# Reshaping a minibinder against a RelE/StbE toxin

Near the start of this target's chain, where a strand has just given way to a helix, sits an arginine. It offered a binder a positive charge to pair with, a long side chain to lean on and a backbone open to hydrogen bonding. The target is a bacterial type II toxin-antitoxin mRNA interferase toxin of the RelE/StbE family, and the binder was a 67-residue minibinder. Every structure and binding outcome here was computed, not measured.

Target sequence: MKSVHTRQFKKLFDRLPPHIQEIARRKFELFQTNPYHPSFHRRIIQSTAHLPYPHHEFRITREYRATCFMDGDIHVWVFIGSHATFDQTY

Starting binder: MISIRLIVPHVGKEREFELTFQDDGKVTLFMVLNGVFVELDDLTDEEIKKLKDEESMKEVILEILNS

Predicted structure:
Amino acid sequence: MKSVHTRQFKKLFDRLPPHIQEIARRKFELFQTNPYHPSFHRRIIQSTAHLPYPHHEFRITREYRATCFMDGDIHVWVFIGSHATFDQTY
Amino acid sequence: MISIRLIVPHVGKEREFELTFQDDGKVTLFMVLNGVFVELDDLTDEEIKKLKDEESMKEVILEILNS
């Protein structure tokens, strides 16, 4: 599974606590082999559902989320952060 | 500044990218989706040194996408 990381995503990732960064890296490895693993609780973000590129929410931990949109078979990652920041963004 | 638009085959389709060359020597890669620019990253100095022609630009873009 191919992923592309935006500059915004990279900046948000760098702001995460170190232990969350490590968990996120392991989740990304899991995503590469099983992008539909149940632990992701993958779902379309409803506020984006009518856009040309709807955003998908992935659970990193109980308190952290990552989001992407798809362009064909690639995932373009645009956000990672706390659930509170996610709620403010979407 | 100078912008160069490129079409690169990647993961099942032809994809549109832009390299933007700033006056200070910085080069930024964008993915272009339906006219919307999605900023990916600035190129490293090593990557910039490889930019000689359209073919080398496409090769560098593929290296970044596949990294």
């Amino acid at each position: 599974m191919k992923s592309v990381h935006t500059r915004q995503f990279k900046k948000l990732f760098d702001r995460l606590p170190p232990h969350i960064q490590e968990i996120a890296r392991r989740k990304f490895e899991l995503f590469q082999t099983n992008p539909y693993h149940p632990s992701f609780h993958r779902r379309i973000i409803q506020s984006t559902a009518h856009l040309p590129y709807p955003h998908h929410e992935f659970r990193i931990t109980r308190e952290y989320r990552a989001t992407c949109f798809m362009d064909g078979d690639i995932h373009v990652w645009v956000f990672i952060g706390s659930h509170a920041t996610f709620d403010q963004t979407y | 500044m100078i912008s160069i638009r490129l079409i690169v085959p990647h993961v099942g389709k032809e994809r549109e990218f832009e390299l933007t060359f700033q006056d200070d020597g910085k080069v930024t890669l964008f993915m272009v989706l339906n006219g919307v620019f999605v900023e990916l990253d600035d190129l490293t100095d090593e990557e910039i040194k490889k930019l000689k022609d359209e073919e080398s630009m496409k090769e560098v873009i593929l290296e970044i996408l596949n990294s």

That arginine, Arg7, shared its helix with Lys10, and both were met by acidic residues on the binder's fourth strand. The target's strands supplied a hydrophobic patch, including Val4, Phe69 and Ile74, and an acid, Asp71, which paired with the binder's Lys13 and Arg15. Each mutant was built on the best design so far.

## V38F/L40I

On the binder's fourth strand, Val38 rested against the target's Thr6, while Leu40 covered Val4 and Thr6 and shared a backbone hydrogen bond with Arg7. Set against the starting design, the mutant was predicted to be a roughly equivalent binder, and it was not kept. Phe38 lay against the target's Phe69, and Ile40's backbone bonded to Lys10. Contacts gained may have balanced those lost.

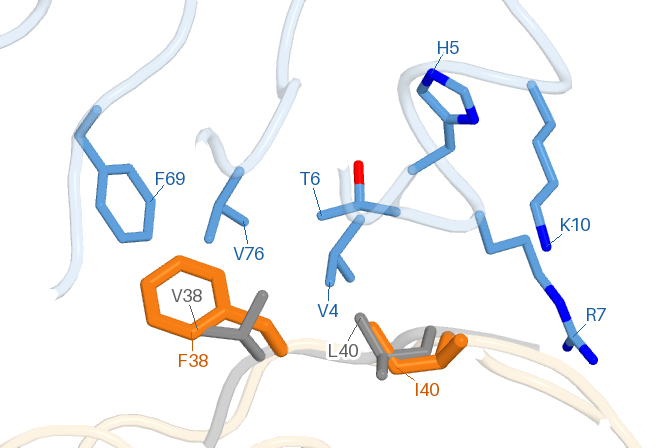
V38F and L40I near the target's Val4, Thr6, Arg7, Lys10 and Phe69, with old side chains in gray, new ones in orange and target residues in blue. Throughout, dashed lines are the polar contacts of just the one model drawn; a bond that most other predictions lack is treated as absent in the text.

## N34R

Asn34, in a binder loop, only brushed the target's Pro52 and Tyr53. Think of N34R here as a large downgrade to predicted binding. No reliable bound arrangement emerged, and the asparagine's faint contacts did not explain why.

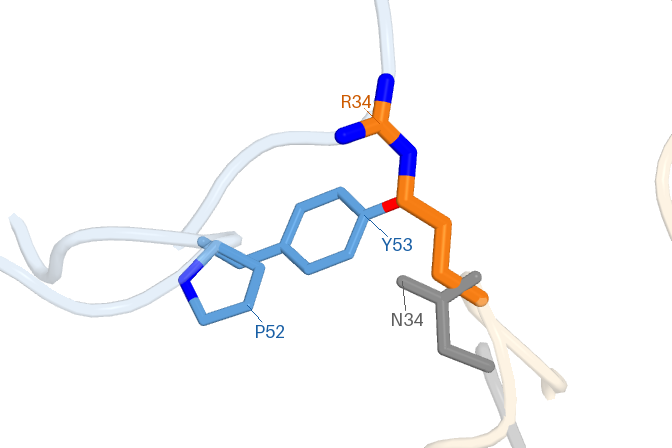
N34R beside the target's Pro52 and Tyr53.

## V11L

Another binder loop residue, Val11, nestled against the target's Lys2 and Ile74. The prediction for V11L: a far worse binder, with no dependable placement on the target. Leucine is also hydrophobic but reaches farther and branches later, so shape may have mattered in this loop.

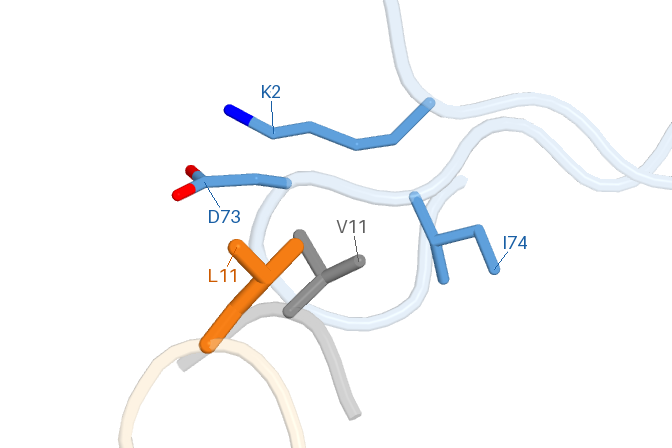
V11L with the target's Lys2, Asp73 and Ile74.

## M31R

Met31 extended from the binder's third strand to the target's Val4. Compared with the best design so far, M31R was modelled as a much weaker binder, and its position was uncertain. Arginine's charged tip needs water or polar partners, so it was probably a poor match for this hydrophobic surface.

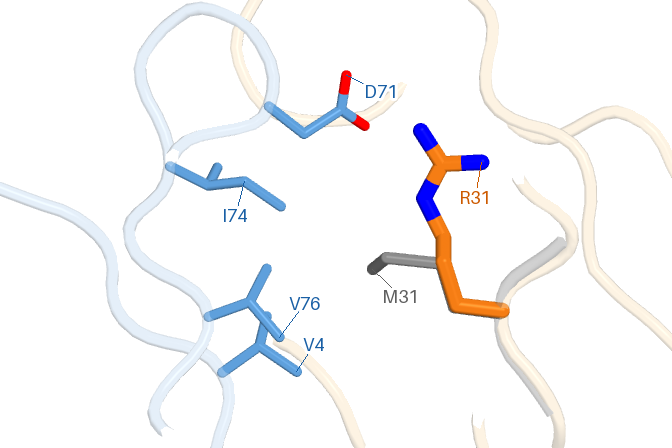
M31R laid onto the earlier design's pose, near the target's Val4, Asp71, Ile74 and Val76.

## T28Q/L33H

On the same binder strand, Thr28 grazed the target's Arg7, and Leu33 sat against Tyr53, Phe69 and Asp71. The pair amounted to a steep drop in expected binding, leaving no trustworthy complex. A polar histidine may have suited that largely aromatic site poorly, though its effect could not be separated from the glutamine's.

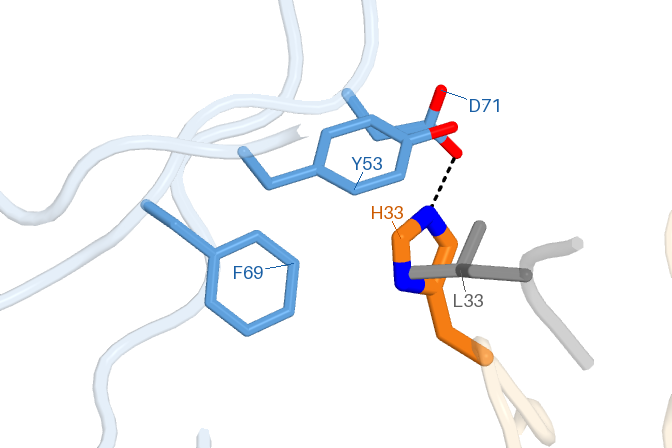
L33H among the target's Tyr53, Phe69 and Asp71.

## R15N/D42E

Arg15, on the binder's second strand, formed a salt bridge with the target's Asp71, hydrogen bonded to its backbone and leaned on Ile74. The binder's Asp42 paired with Arg7. The computed result: far poorer binding, without a settled pose. Asparagine lacks arginine's reach and charge, making it the likelier culprit, but the longer acid could also have contributed.

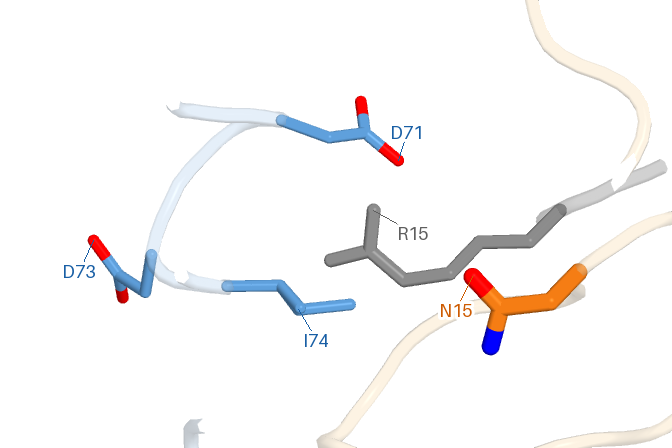
R15N near the target's Asp71, Asp73 and Ile74.

## R15K/L65F

Here the binder's Arg15, partner to the target's Asp71 and Ile74, became lysine. Leu65, in the binder's second helix and scarcely reaching the target's Val4, became phenylalanine. This mutant was predicted to bind much more weakly than the best design so far and could not be placed reliably. Lysine keeps the charge but lacks the flat, branched tip that lets arginine bond in several directions. That loss or the bulkier Phe65 may have been responsible.

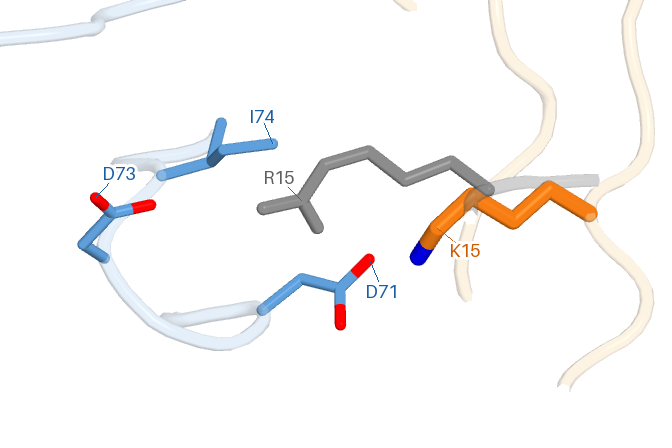
R15K with the target's Asp71, Asp73 and Ile74.

## L33M/D41S

The binder's Leu33 adjoined the target's Tyr53, Phe69 and Asp71, and its Asp41 formed a salt bridge with Lys10. Count these replacements as a major setback to modelled binding, with no convincing complex. Methionine is more flexible than leucine and serine is uncharged, so the aromatic site and the helix may both have been held less firmly.

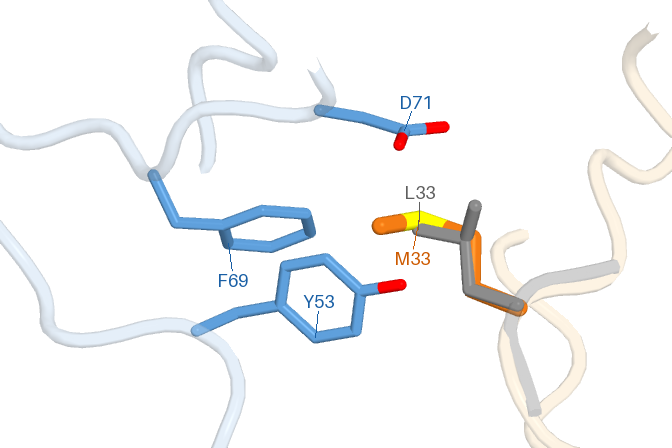
L33M beside the target's Tyr53, Phe69 and Asp71.

## R15K/L33T

Both binder residues touched the target's Asp71, Arg15 also reaching Ile74 and Leu33 reaching Tyr53 and Phe69. The forecast: a far worse binder, its pose unresolved. Threonine is smaller and more polar than leucine and may have left the aromatic rings poorly covered, although lysine could share the blame.

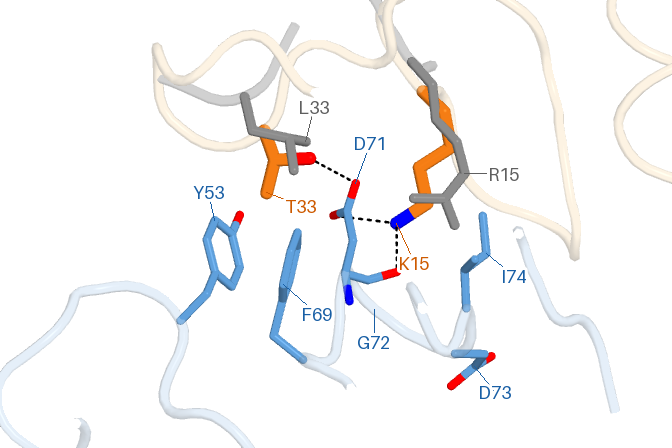
R15K and L33T near the target's Tyr53, Phe69, Asp71 and Ile74.

## E18Q/E39D

Glu18, on the binder's second strand, had no lasting contact with the target. Glu39, on the fourth, held the target's Arg7 through a backbone hydrogen bond, side-chain packing and a salt bridge. Against the best design so far, the mutant was predicted to be a much stronger binder, and both replacements were carried forward.

Gln18 stayed clear of the target and Asp39 made the same interactions as glutamate, so the contacts did not explain the gain. The shorter acid may have held Arg7 with less slack, or removing the charge at position 18 may have helped the binder itself. Neither replacement was tried alone.

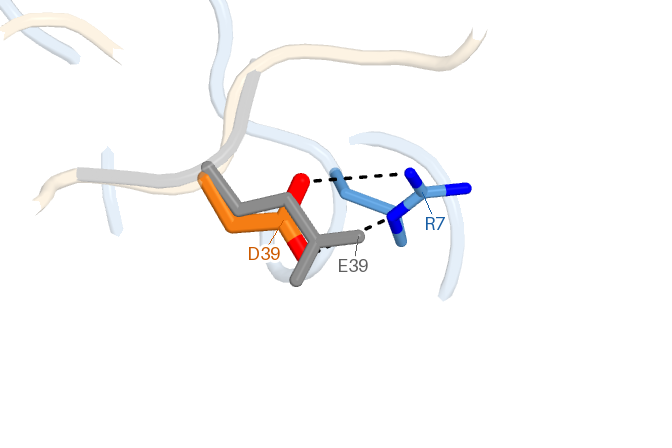
E39D beside the target's Arg7.

## R15K/D39Y

The binder's Arg15 gripped the target's Asp71 and Ile74, while its new Asp39 engaged Arg7. Think of this pair as a severe downgrade to computed binding, with no credible bound structure. Tyrosine cannot form a salt bridge, so the mutant may have loosened its hold on Arg7 while also altering its hold on Asp71.

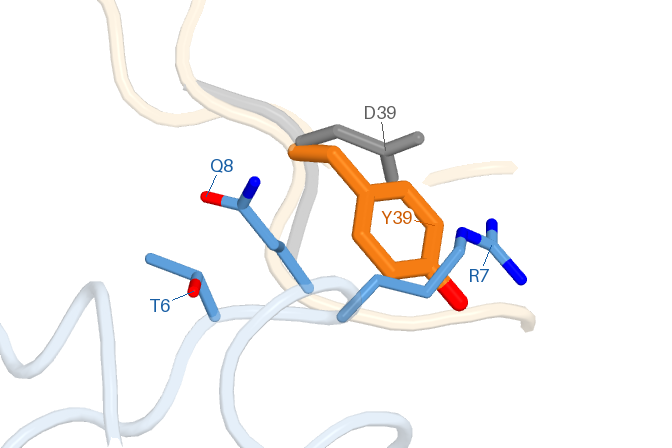
D39Y laid onto the earlier design's pose, near the target's Thr6, Arg7 and Gln8.

## R15K/L40R

This mutant replaced the binder's Arg15, at the target's Asp71 and Ile74, and its Leu40, which covered Val4 and Thr6 and bonded to Arg7's backbone. The prediction: much worse binding and an uncertain placement. Arg40 would have brought positive charge to a hydrophobic contact near the target's own arginine. As before, lysine's share was unknown.

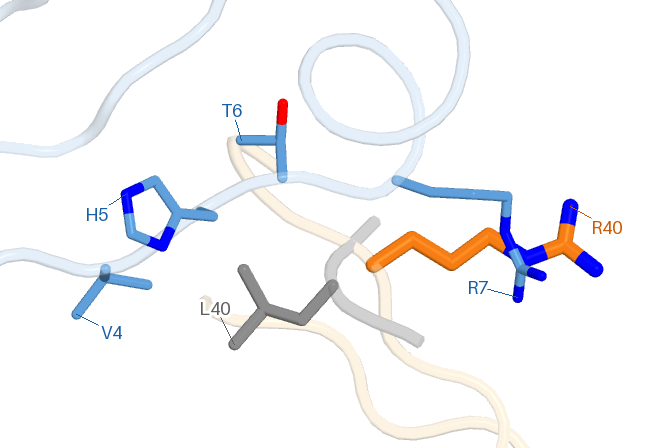
L40R laid onto the earlier design's pose, near the target's Val4, His5, Thr6 and Arg7.

## L33F/L65M

The binder's Leu33 lay against the target's Tyr53, Phe69 and Asp71, and Leu65 skimmed Lys2, Ser3 and Val4. Beside the best design so far, the mutant was an about equal binder in the predictions, and it was set aside.

Phe33 kept leucine's partners and also reached the target's Val76. Met65 and the binder's Ser67 made backbone hydrogen bonds to Lys2, and Val38 settled against Thr6, but Met31 lost touch with Val4. The aromatic site apparently had room for a hydrophobic ring, though the added contacts brought no net benefit.

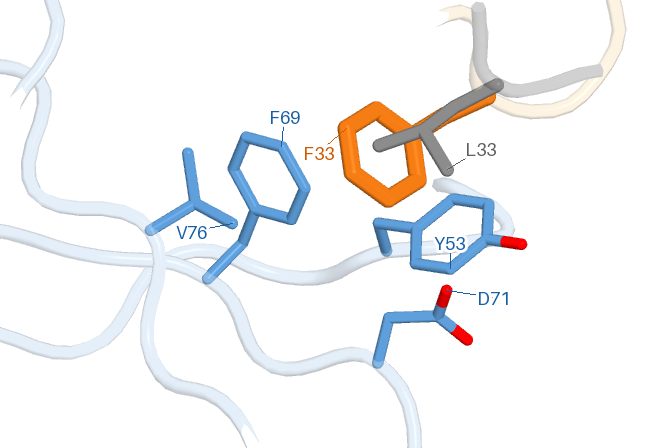
L33F among the target's Tyr53, Phe69, Asp71 and Val76.

## L40R

This time the binder's Leu40, with its contacts to the target's Val4, Thr6 and Arg7, was replaced alone. L40R meant a large loss of predicted binding. Arg40 found no stable partner, and the binder shifted. Its Val11, Val36 and Val38 picked up the target's Val4, Pro52 and Tyr53 respectively, but Val11 and Arg15 both left Ile74, and Arg15 lost its bond to Asp71's backbone.

Leu40 therefore seemed to help position the whole interface. This replacement could also have accounted for the R15K/L40R result without any help from lysine.

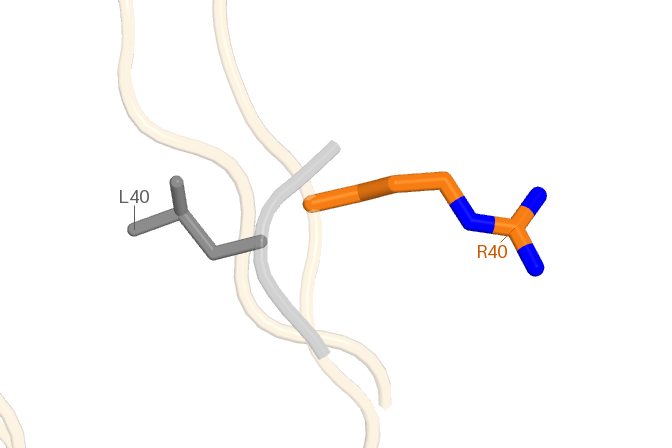
L40R with the old binder laid onto the new pose, where no target residue is close enough to be drawn.

## D39G

The binder's Asp39 met the target's Arg7 with both backbone and side chain. The modelled outcome of D39G: a far worse binder, with no reliable pose. Glycine can still make backbone hydrogen bonds, but it gives up the salt bridge and packing and makes a strand floppier. Any of those changes could have undone the grip on Arg7.

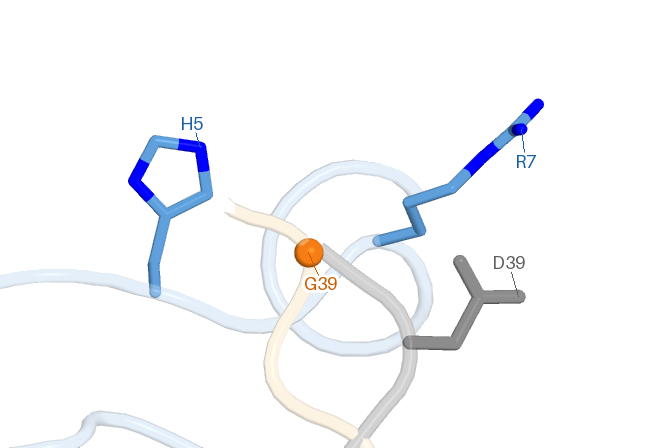
D39G near the target's His5 and Arg7.

## H10F

His10, on the binder's first strand, made only glancing contact with the target's Ile74. Measured against the best design so far in the predictions, H10F was a stronger binder, and it was carried forward. Phe10 pressed against the target's Lys2 and Ile74, while the binder's Val11 gained contact with Asp73 and Met31 with Ile74. A nonpolar ring probably suited isoleucine and lysine's hydrocarbon stem better than histidine had, drawing the surrounding residues closer.

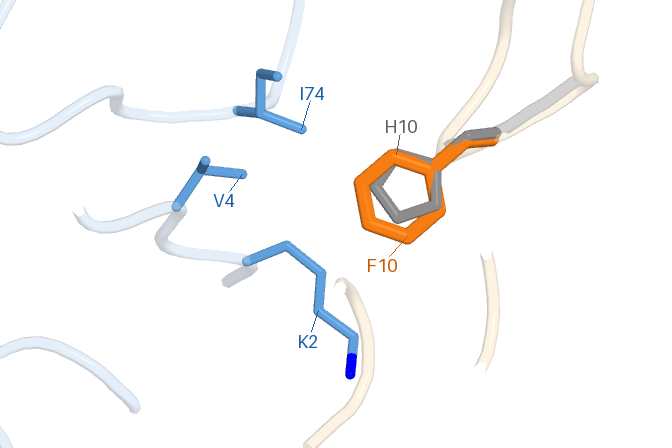
H10F with the target's Lys2, Val4 and Ile74.

## E16L/V38I

Glu16, on the binder's second strand, had no persistent target contact, and Val38 now only brushed the target's Thr6, Phe69 and Val76. Think of the pair as roughly neutral for expected binding, and it was not adopted. Leu16 remained out of contact, while Ile38 reached Phe69. As with Phe38 earlier, touching that ring came with no overall gain.

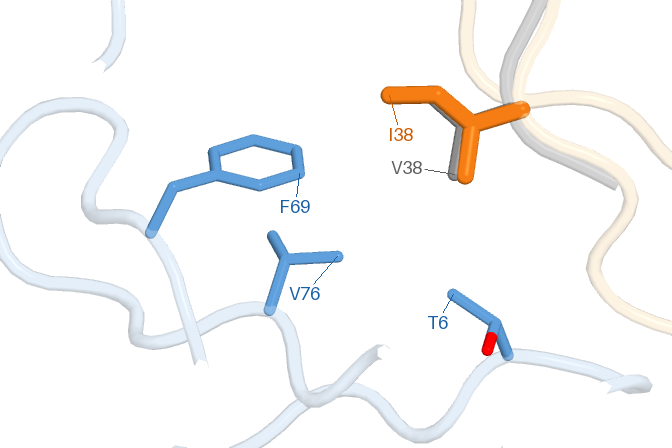
V38I near the target's Thr6, Phe69 and Val76.

## N34R/D41G

The binder's Asn34 by now rested on the target's Tyr53, and Asp41 still paired with Lys10. The prediction: little change in binding, so the best design so far stood. Arg34 lay along Tyr53 and hydrogen bonded to it and to Pro52's backbone. Gly41 gave up the salt bridge and only grazed Arg7, while Leu40's backbone bond moved from Arg7 to Lys10.

The new bonds may have offset the lost charge pair. N34R alone had fared far worse in the starting design, so its effect seemed to depend on the other replacements present.

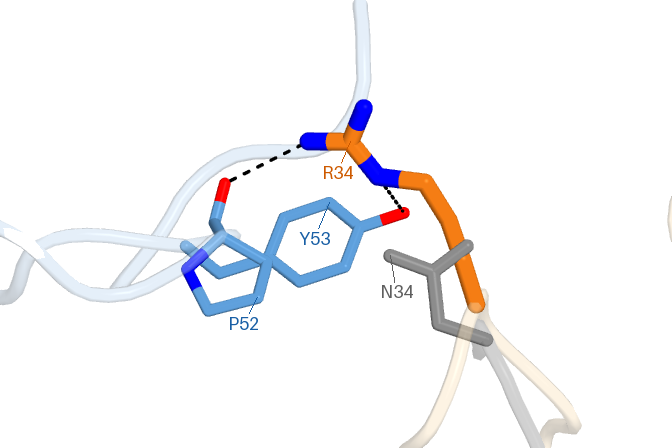
N34R against the target's Pro52 and Tyr53.

## What this target wants from a binder

The best design overall carried H10F/E18Q/E39D. It was predicted to bind far better than the start, with a confidently modelled interface.

Final binder: MISIRLIVPFVGKEREFQLTFQDDGKVTLFMVLNGVFVDLDDLTDEEIKKLKDEESMKEVILEILNS

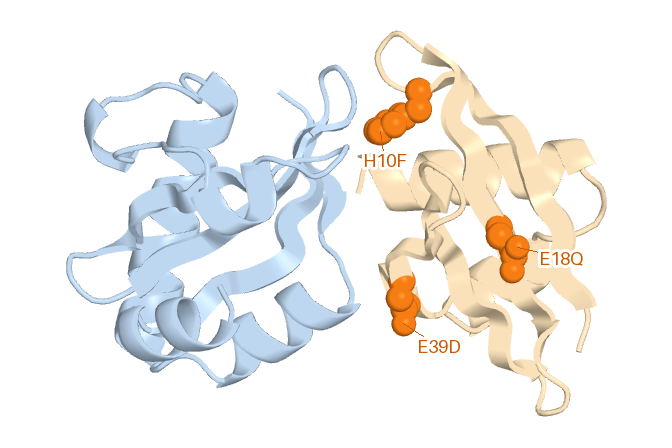
The final complex, with the target in pale blue, the binder in pale orange and side chains that differ from the start as orange spheres.

At the target's helix, the predictions favored acids. The binder's Asp39 and Asp42 paired with Arg7, supported by backbone bonds from positions 39 and 40, and Asp41 paired with Lys10, though that bridge could be lost in a mutant carrying Arg34. Aspartate at 39 was favored together with glutamine at 18, and glycine at 39 was strongly disfavored.

Across the target's Lys2, Val4 and Ile74, the predictions favored well-fitted hydrophobic side chains: the binder's Phe10, Val11, Met31 and Leu40. Arginine at 31 or 40 and leucine at 11 were the replacements to avoid. Facing the target's Tyr53 and Phe69, position 33 accommodated leucine or, alongside Met65, phenylalanine. Larger hydrophobic residues at 38 showed no advantage in the pairs tried.

At the target's Asp71, the favored designs kept the binder's Lys13 and Arg15. Every mutant lacking Arg15 was predicted to bind far worse, but each carried another replacement, so arginine was the safer choice there without being shown to be essential.